The target is a DUF1491 family protein from Phreatobacter, or possibly one domain of it. The site combines a helix bearing both hydrophobic and charged side chains with neighboring strands and loops.

Target sequence: MRVTSGFWVSAFIRRVGLEGGFATLRRRGAEEAGAIAVTVSRASDRLVALFLQAPQSVFGEDRPEDRLFVAAWPEIFVEEEKVRDKLDREIRFDPDLWIVDVDDRDGRSFLDIART

The binder is an antibody Fv, starting from: VH: QVQLVQSGAEVKKPGSSVKVSCKASGGTISNYGVSWVRQAPGQGLEWMGWIFAITRAANYAQKFQGRVIITADESSNTAYMELNSLKSEDTAVYYCAKERDINPKNRESYQILGLDIWGQGTMVTVSS VL: DIVLTQTPLSLPVSLGDQASISCRSSQSLVTKSGNTHLHWYLQKPGQSPKLLIYKVSNRFSGVPDRFSGSGSGTDFTLKISRVEAEDLGVYFCSQETELEGFTFGAGTKLELK

Structure prediction before any mutation:
Amino acid sequence: MRVTSGFWVSAFIRRVGLEGGFATLRRRGAEEAGAIAVTVSRASDRLVALFLQAPQSVFGEDRPEDRLFVAAWPEIFVEEEKVRDKLDREIRFDPDLWIVDVDDRDGRSFLDIART
Amino acid sequence: QVQLVQSGAEVKKPGSSVKVSCKASGGTISNYGVSWVRQAPGQGLEWMGWIFAITRAANYAQKFQGRVIITADESSNTAYMELNSLKSEDTAVYYCAKERDINPKNRESYQILGLDIWGQGTMVTVSS
Amino acid sequence: DIVLTQTPLSLPVSLGDQASISCRSSQSLVTKSGNTHLHWYLQKPGQSPKLLIYKVSNRFSGVPDRFSGSGSGTDFTLKISRVEAEDLGVYFCSQETELEGFTFGAGTKLELK
């Protein structure tokens, strides 16, 4: 059983802060099960990473608070305009989407990243 | 410069509910974690739960799960704590408190720094 | 659950004494990134608690340098080099985590002999 998306986002924002990053909510999605997108900015440049929620793993149900993410692009950090355009399309097709912005000096996402 | 101002003292009968308000001024509660902490007379501090107003999601201490409801109203810049099925042992001062937002653009200076801003407290007395 | 144990529970002093208060955690408080969210609060009579020390050793704004915090892992100490009358009250250690929120020690009352 998985916690609600709203609970997960609140816990994630707090986790990032406790680990020395900064997270804030850009867009509130559907409370129960809205998909979650996370952006990551770093101080050294203007590039941004976008992580999208991976399909739920059946074999991961023993950790109900776990969610897996994949980078939207192989290079991970891209021009901000590219991230903005991608998110605009994602919102159009999924109005239930949550968007969380992370700022971290080292570009950490604080996410569980799925292997491909 | 952020201040938290709580609603006034209340006297309640056992079995009833109480809802305490906590209004922020000098800042917004949208991205702040607001916690509720109580202190029975002559006792220590007991954390009850928190909320992030922007997500509307609350988290509760296990002891209070099922009896406490924490909410926030972004338009009034106010957080609320409601405690149900009151008993005499719920007689306490109830505090709201928040963590300080430092500067979101300076990654090394933004920290969750404990509960640095506290309301004045609200005395809730439960007696028959 | 994380338990914080403070000793002593009562600490009688004379003004000008050094004072030392211990806080011991049932589990290590070090996060994955190496941060430790162990804090100290002072509650003077009739007042709300006030933050003194955050993240083990950092003095909060306006806190005099006679207050110092130290420790690591599970063992933490608050020291006052020369106690003044305004320092009297109850001292609480506290920790915070993502899922358990805040927990507090039982408190140490700093009072005159």
């Amino acid at each position: 059983m998985r916690v609600t998306s709203g609970f997960w986002v609140s816990a994630f924002i707090r986790r990032v802060g406790l680990e020395g990053g900064f997270a804030t909510l850009r867009r509130r999605g559907a409370e129960e099960a809205g998909a979650i997108a996370v952006t990551v900015s770093r101080a050294s440049d203007r590039l941004v990473a976008l992580f999208l929620q991976a399909p739920q793993s059946v074999f991961g149900e023993d950790r109900p608070e776990d969610r897996l993410f994949v980078a939207a692009w192989p290079e991970i950090f891209v021009e901000e305009e590219k991230v903005r355009d991608k998110l605009d399309r994602e919102i159009r097709f999924d109005p239930d989407l949550w968007i969380v912005d992370v700022d971290d000096r080292d570009g950490r996402s604080f996410l569980d990243i799925a292997r491909t | 410069q952020v201040q938290l101002v709580q609603s006034g003292a209340e006297v309640k009968k056992p079995g009833s509910s109480v809802k305490v308000s906590c209004k922020a001024s000098g800042g917004t509660i949208s991205n702040y974690g607001v916690s509720w902490v109580r202190q029975a007379p002559g006792q220590g501090l007991e954390w009850m739960g928190w909320i992030f107003a922007i997500t509307r999601a609350a988290n509760y201490a296990q002891k209070f799960q099922g009896r406490v409801i924490i909410t926030a109203d972004e338009s009034s810049n106010t957080a609320y704590m409601e405690l149900n099925s009151l008993k005499s042992e719920d007689t306490a001062v109830y505090y709201c408190a928040k963590e300080r937002d430092i500067n979101p653009k300076n990654r090394e200076s933004y920290q969750i720094l404990g509960l640095d801003i506290w309301g004045q407290g609200t005395m809730v007395t439960v007696s028959s | 659950d994380i338990v914080l144990t403070q000793t002593p529970l009562s600490l009688p002093v004379s003004l000008g004494d050094q004072a030392s208060i211990s806080c011991r955690s049932s589990q290590s408080l070090v996060t994955k990134s190496g941060n430790t969210h162990l804090h100290w609060y002072l509650q003077k009579p009739g007042q709300s608690p006030k933050l003194l020390i955050y993240k083990v050793s950092n003095r909060f704004s306006g806190v005099p340098d006679r207050f110092s915090g130290s420790g690591s892992g599970t063992d933490f100490t608050l020291k006052i080099s020369r106690v003044e009358a305004e320092d009297l009250g109850v001292y609480f250690c506290s920790q915070e985590t993502e899922l358990e929120g805040f927990t507090f020690g039982a408190g140490t009352k700093l009072e005159l002999k």

Binder residues are marked HC (heavy chain) or LC (light chain), and unmarked residues belong to the target. Numbering runs sequentially along each chain, not by an antibody scheme. Each mutant is made from, and compared with, the best design so far, called the incumbent. All structures and outcomes here come from computation, not from an assay.

## HC position 110

What does HC Tyr110Gln do in CDR-H3?

Prediction: It is expected to help, and the mutant becomes the incumbent. Glutamine rests against Phe22 as tyrosine did, so that contact does not seem to need an aromatic ring. LC Lys32 loses a backbone hydrogen bond to Glu19, and the contacts do not explain the gain.

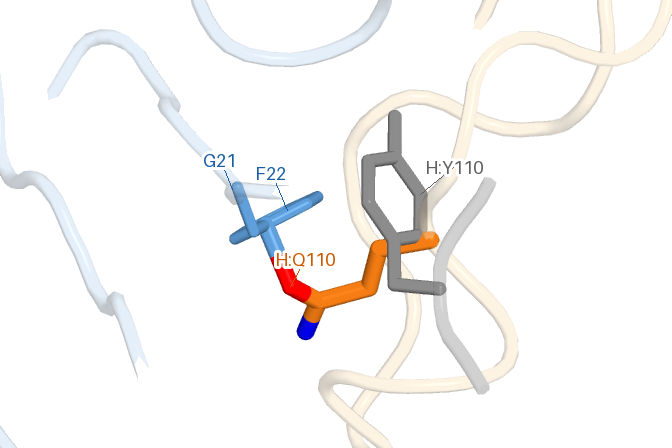
HC Tyr110Gln beside Gly21 and Phe22, with the old side chain gray, the new one orange and target residues blue. The close-ups each come from a single predicted structure, whose polar contacts are dashed; a bond that most other predictions lack is treated as absent in the text.

## LC position 98

How does LC Glu98Phe fare in CDR-L3?

Prediction: It comes out behind and is dropped. The ring keeps glutamate's contacts with Ala11 and Arg15 and adds Arg14, but cannot form the salt bridge to Arg15. Elsewhere, HC Arg100 reaches Gly17, while LC Ser33 loses its hydrogen bond to Arg108. The polar losses may outweigh the added packing.

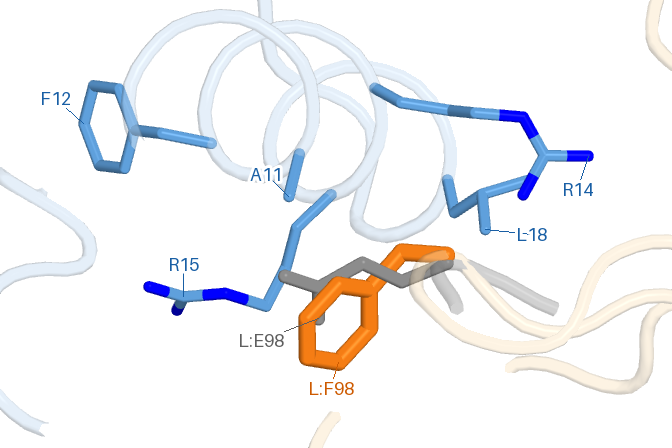
LC Glu98Phe with Ala11, Arg14, Arg15 and neighboring target residues.

## HC positions 52 and 107

What happens when HC Phe52Lys in CDR-H2 joins HC Arg107Glu in CDR-H3?

Prediction: The pair is computed to be highly unfavorable, so the incumbent stays. The phenylalanine lay against Ser10 and Ile13, and the arginine against Asp103, but the mutant cannot be placed reliably on the target. Burying a charge against the helix or bringing two acids together could each be responsible.

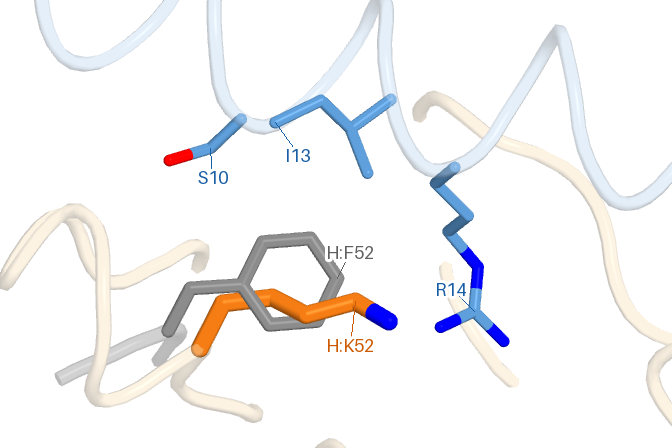
HC Phe52Lys with Ser10, Ile13 and Arg14.

## HC position 100

What is the effect of HC Arg100Gln in CDR-H3?

Prediction: This mutant comes out ahead and takes over as incumbent. Arginine had no consistent partner on the target, whereas glutamine hydrogen-bonds to the backbone of Ile13. HC Ile102 also gains a backbone hydrogen bond to Thr24. A neutral amide may let the loop settle more easily near the positive Arg14.

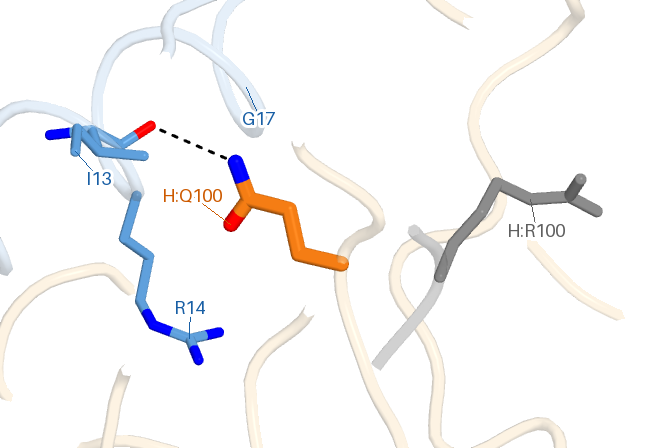
HC Arg100Gln near Ile13, Arg14 and Gly17.

## LC position 97

How does the design respond to LC Thr97Ile in CDR-L3?

Prediction: The substitution is expected to hurt badly and is discarded. Threonine only grazed Arg14 and Leu18, and isoleucine makes no lasting target contact. HC Phe52 gains contact with Arg14, but HC Ile102 loses its bond to Thr24. The effect may be indirect, through the arrangement of the loops.

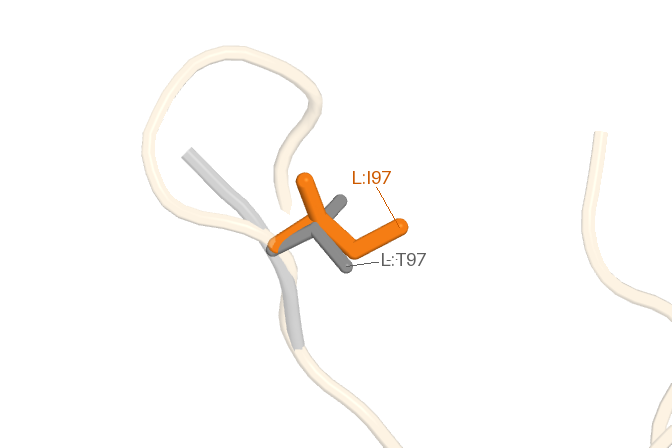
LC Thr97Ile, with the old binder laid onto the new pose and no target residue near enough to draw.

## LC positions 35 and 98

What comes of pairing LC Asn35Leu in CDR-L1 with LC Glu98Tyr in CDR-L3?

Prediction: Together they are computed to be favorable, and both are carried forward. Leucine packs against Glu19, where asparagine hydrogen-bonded to the backbone. Tyrosine gives up the Arg15 salt bridge but lies across Ala11, Arg14 and Arg15, and LC Leu99 now meets Phe7. Broader packing along the helix may explain the gain. Neither substitution can be credited alone, especially as phenylalanine at LC position 98 touched the same residues and fell behind.

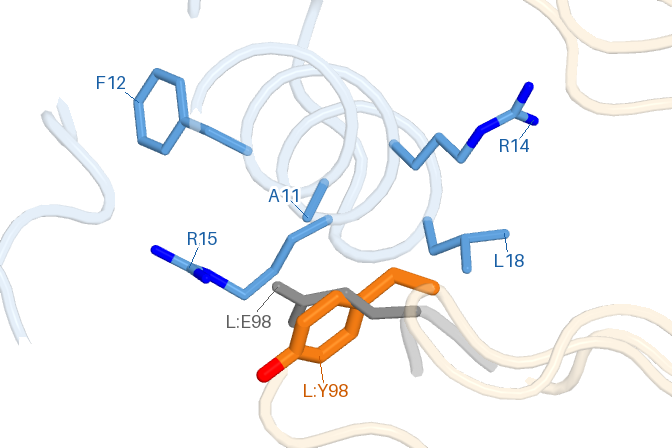
LC Glu98Tyr with Ala11, Arg14, Arg15 and neighboring target residues.

## HC position 33

What does HC Gly33Ser do in CDR-H1?

Prediction: It is predicted to be harmful, and glycine stays. Glycine just brushed Arg14, and serine finds no stable target contact. The contacts explain little, though the position may need glycine's small size or backbone freedom.

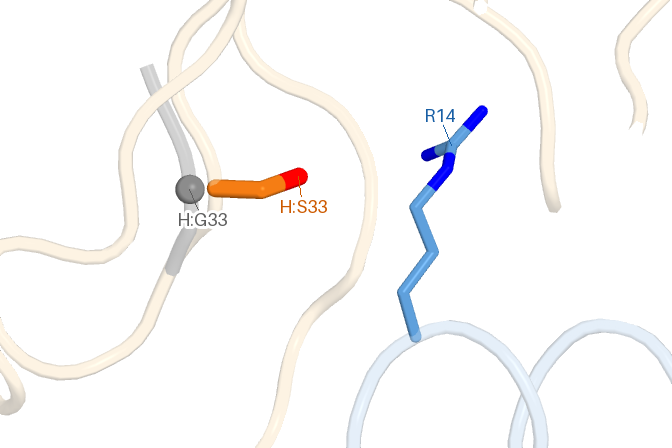
HC Gly33Ser beside Arg14.

## HC position 110 again

What if HC Gln110Tyr restores the original CDR-H3 residue?

Prediction: The reversal is computed to be neutral, and the incumbent keeps glutamine. Tyrosine retains the Phe22 contact and adds Gly17 without evident benefit. Glutamine's earlier advantage apparently depends on the surrounding residues, which have since changed.

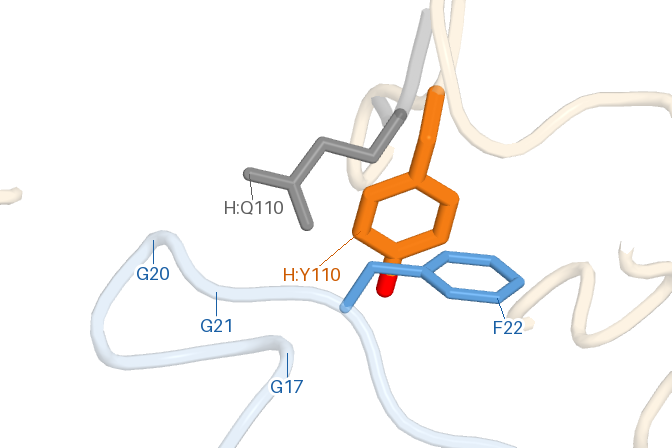
HC Gln110Tyr with Gly17, Gly20, Gly21 and Phe22.

## HC positions 54 and 107

How do HC Ile54Val in CDR-H2 and HC Arg107Leu in CDR-H3 fare together?

Prediction: They are predicted to be harmless but bring no gain, so neither is kept. Valine preserves the packing against Leu25 and the backbone hydrogen bond to Arg28. Leucine holds on to Phe22 but lets go of Asp103. At Thr24, a contact from HC Pro104 appears as the bond from HC Ile102 disappears, and these changes may offset each other.

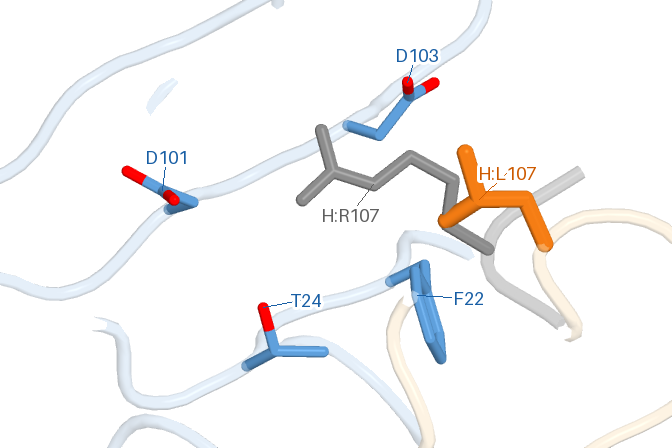
HC Arg107Leu with Phe22, Thr24, Asp101 and Asp103.

## HC positions 56 and 59

What follows from HC Arg56Ile plus HC Asn59Ser, both in CDR-H2?

Prediction: The mutant comes out far behind and is set aside. Isoleucine removes a positive charge close to Arg28, but also the packing against it. Serine still touches Phe7. HC Phe52 trades Ile13 for Phe7, HC Ala57 leaves Gly6, and HC Gln100 loses its bond to Ile13. This suggests a shifted fit on the helix, which either substitution could cause.

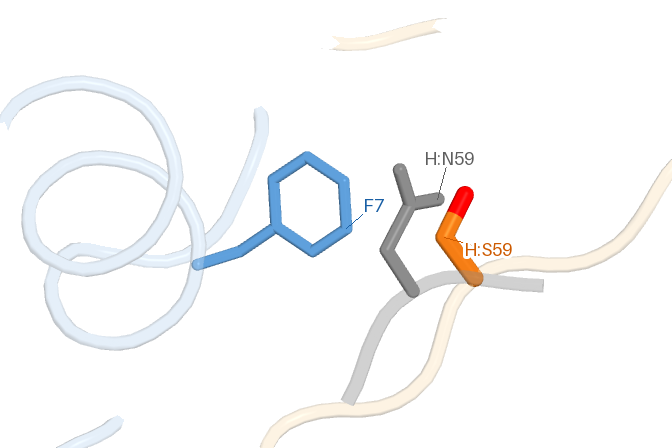
HC Asn59Ser beside Phe7.

## LC positions 32 and 33

What is the effect of LC Lys32Asn with LC Ser33Asp in CDR-L1?

Prediction: The pair is predicted to be strongly deleterious, leaving the incumbent in place. Both old residues hydrogen-bonded to Glu19, and the serine also to Arg108. Now asparagine has no steady partner, aspartate merely rests against Glu19, and LC Thr31 loses its own bond to that residue. New contacts from HC Ala57 to Phe7 and LC Thr97 to Arg14 do not compensate. A more negative loop probably suits Glu19 poorly, though the two substitutions are not separated.

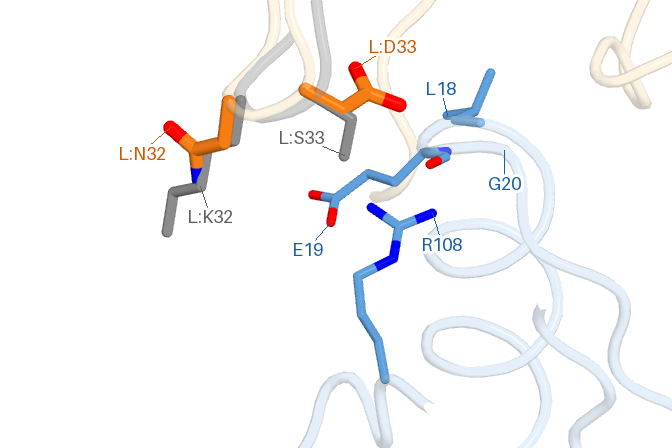
LC Lys32Asn and LC Ser33Asp with Leu18, Glu19, Gly20 and Arg108.

## HC position 102

How does HC Ile102Arg fare in CDR-H3?

Prediction: It is expected to hurt greatly and is not retained. The backbone hydrogen bond to Thr24 vanishes, as does the bond from HC Gln100 to Ile13. The new arginine sits close to Arg14, so repulsion plausibly pushes the loop out of place.

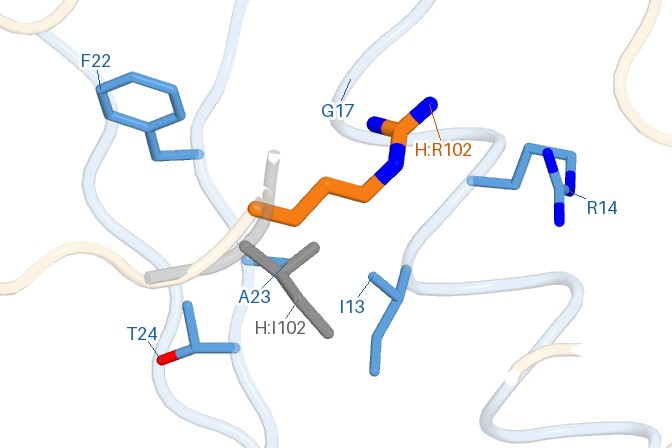
HC Ile102Arg among target residues including Ile13, Arg14 and Thr24.

## HC position 33 again

What happens with HC Gly33Tyr in CDR-H1?

Prediction: It is computed to be very unfavorable, and glycine remains. Tyrosine packs against Arg14, which glycine hardly reached, and hydrogen-bonds to the backbones of Ser10 and Arg14. However, HC Gln100 and HC Ile102 lose their bonds to Ile13 and Thr24, and HC Ala57 moves from Gly6 to Phe7. Taken with the serine result, this suggests little room for a side chain.

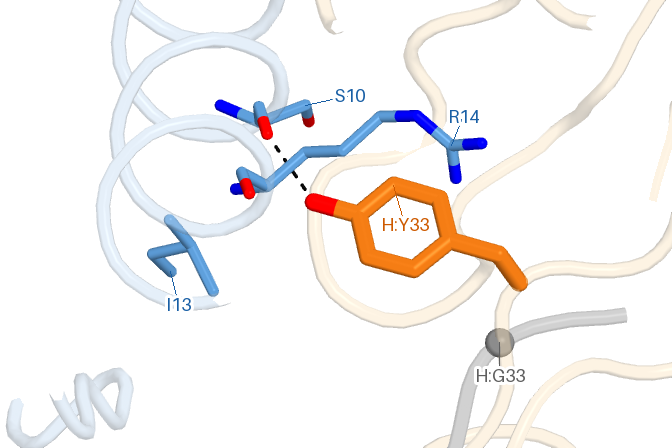
HC Gly33Tyr with Ser10, Ile13 and Arg14.

## HC position 57

What does HC Ala57Val do in CDR-H2?

Prediction: It comes out level with the incumbent and is not adopted. Alanine touches only Gly6, while valine also reaches Phe7 and Ser10. The extra hydrophobic contact brings no apparent advantage.

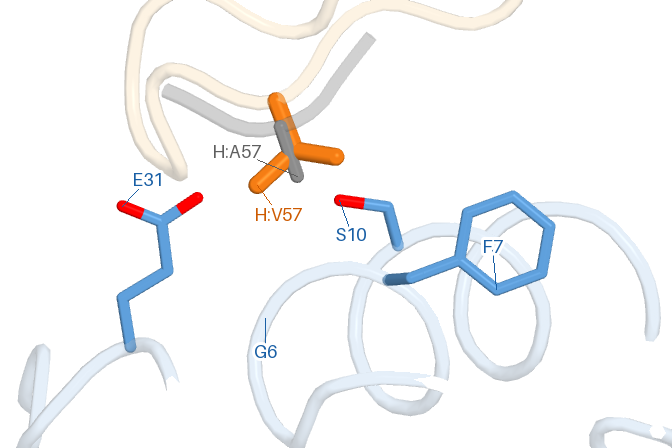
HC Ala57Val with Gly6, Phe7, Ser10 and Glu31.

## HC position 57 again

How does HC Ala57Gln compare at the same spot?

Prediction: This too is predicted to be neutral, so alanine stays. Like valine, glutamine extends the contact from Gly6 to Phe7 and Ser10. The position seems to tolerate both polar and nonpolar side chains.

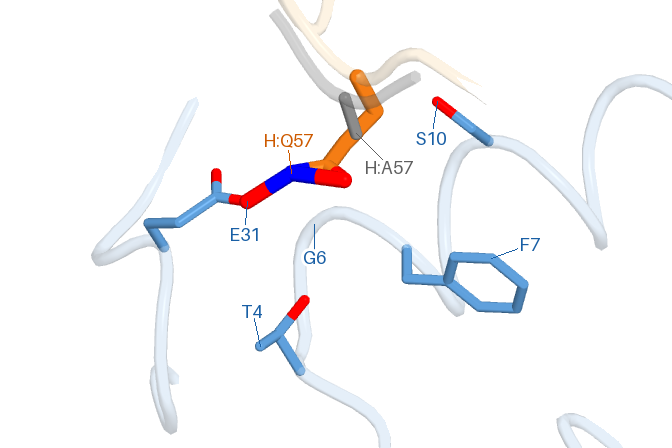
HC Ala57Gln with Thr4, Gly6, Phe7, Ser10 and Glu31.

## The resulting design

The best design carries HC Arg100Gln, HC Tyr110Gln, LC Asn35Leu and LC Glu98Tyr. It comes out far ahead of the start in the prediction, and its interface is modelled with confidence.

Final sequence: VH: QVQLVQSGAEVKKPGSSVKVSCKASGGTISNYGVSWVRQAPGQGLEWMGWIFAITRAANYAQKFQGRVIITADESSNTAYMELNSLKSEDTAVYYCAKEQDINPKNRESQQILGLDIWGQGTMVTVSS VL: DIVLTQTPLSLPVSLGDQASISCRSSQSLVTKSGLTHLHWYLQKPGQSPKLLIYKVSNRFSGVPDRFSGSGSGTDFTLKISRVEAEDLGVYFCSQETYLEGFTFGAGTKLELK

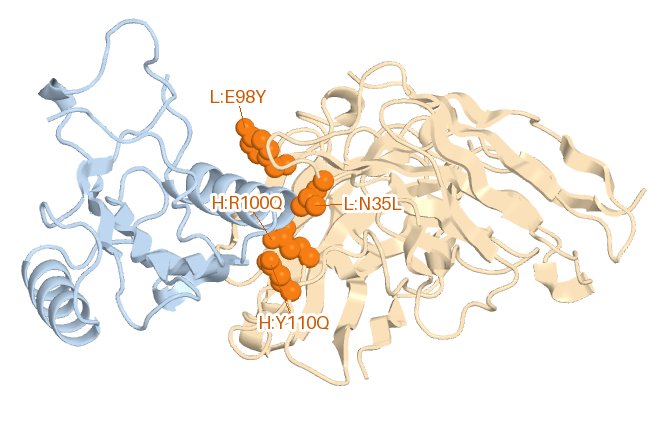
The whole final complex, with the target pale blue, the binder pale orange and side chains that differ from the start as orange spheres.

## What does this target want from a binder?

Along the helix, the predictions favor aromatic and aliphatic cover from HC Trp50, HC Phe52 and HC Ile112, along with LC Leu35 and LC Tyr98 as a pair. Near Arg14, they favor an acid at HC Glu99 and uncharged residues at HC Gln100 and HC Ile102, which hydrogen-bond to Ile13 and Thr24. Around Glu19, they favor the hydrogen bonding of LC Thr31, LC Lys32 and LC Ser33. Of these positions, HC Trp50, HC Glu99 and HC Ile112 are supported by modelled contacts alone.

There is latitude at HC positions 57 and 110, and at HC 54 and 107 when valine and leucine come together. The predictions argue against adding positive charge near Arg14 or negative charge near Glu19, and against replacing HC Arg56 and HC Asn59 together. They also favor keeping HC Gly33 and LC Thr97, small residues that scarcely meet the target but may hold the loops in shape.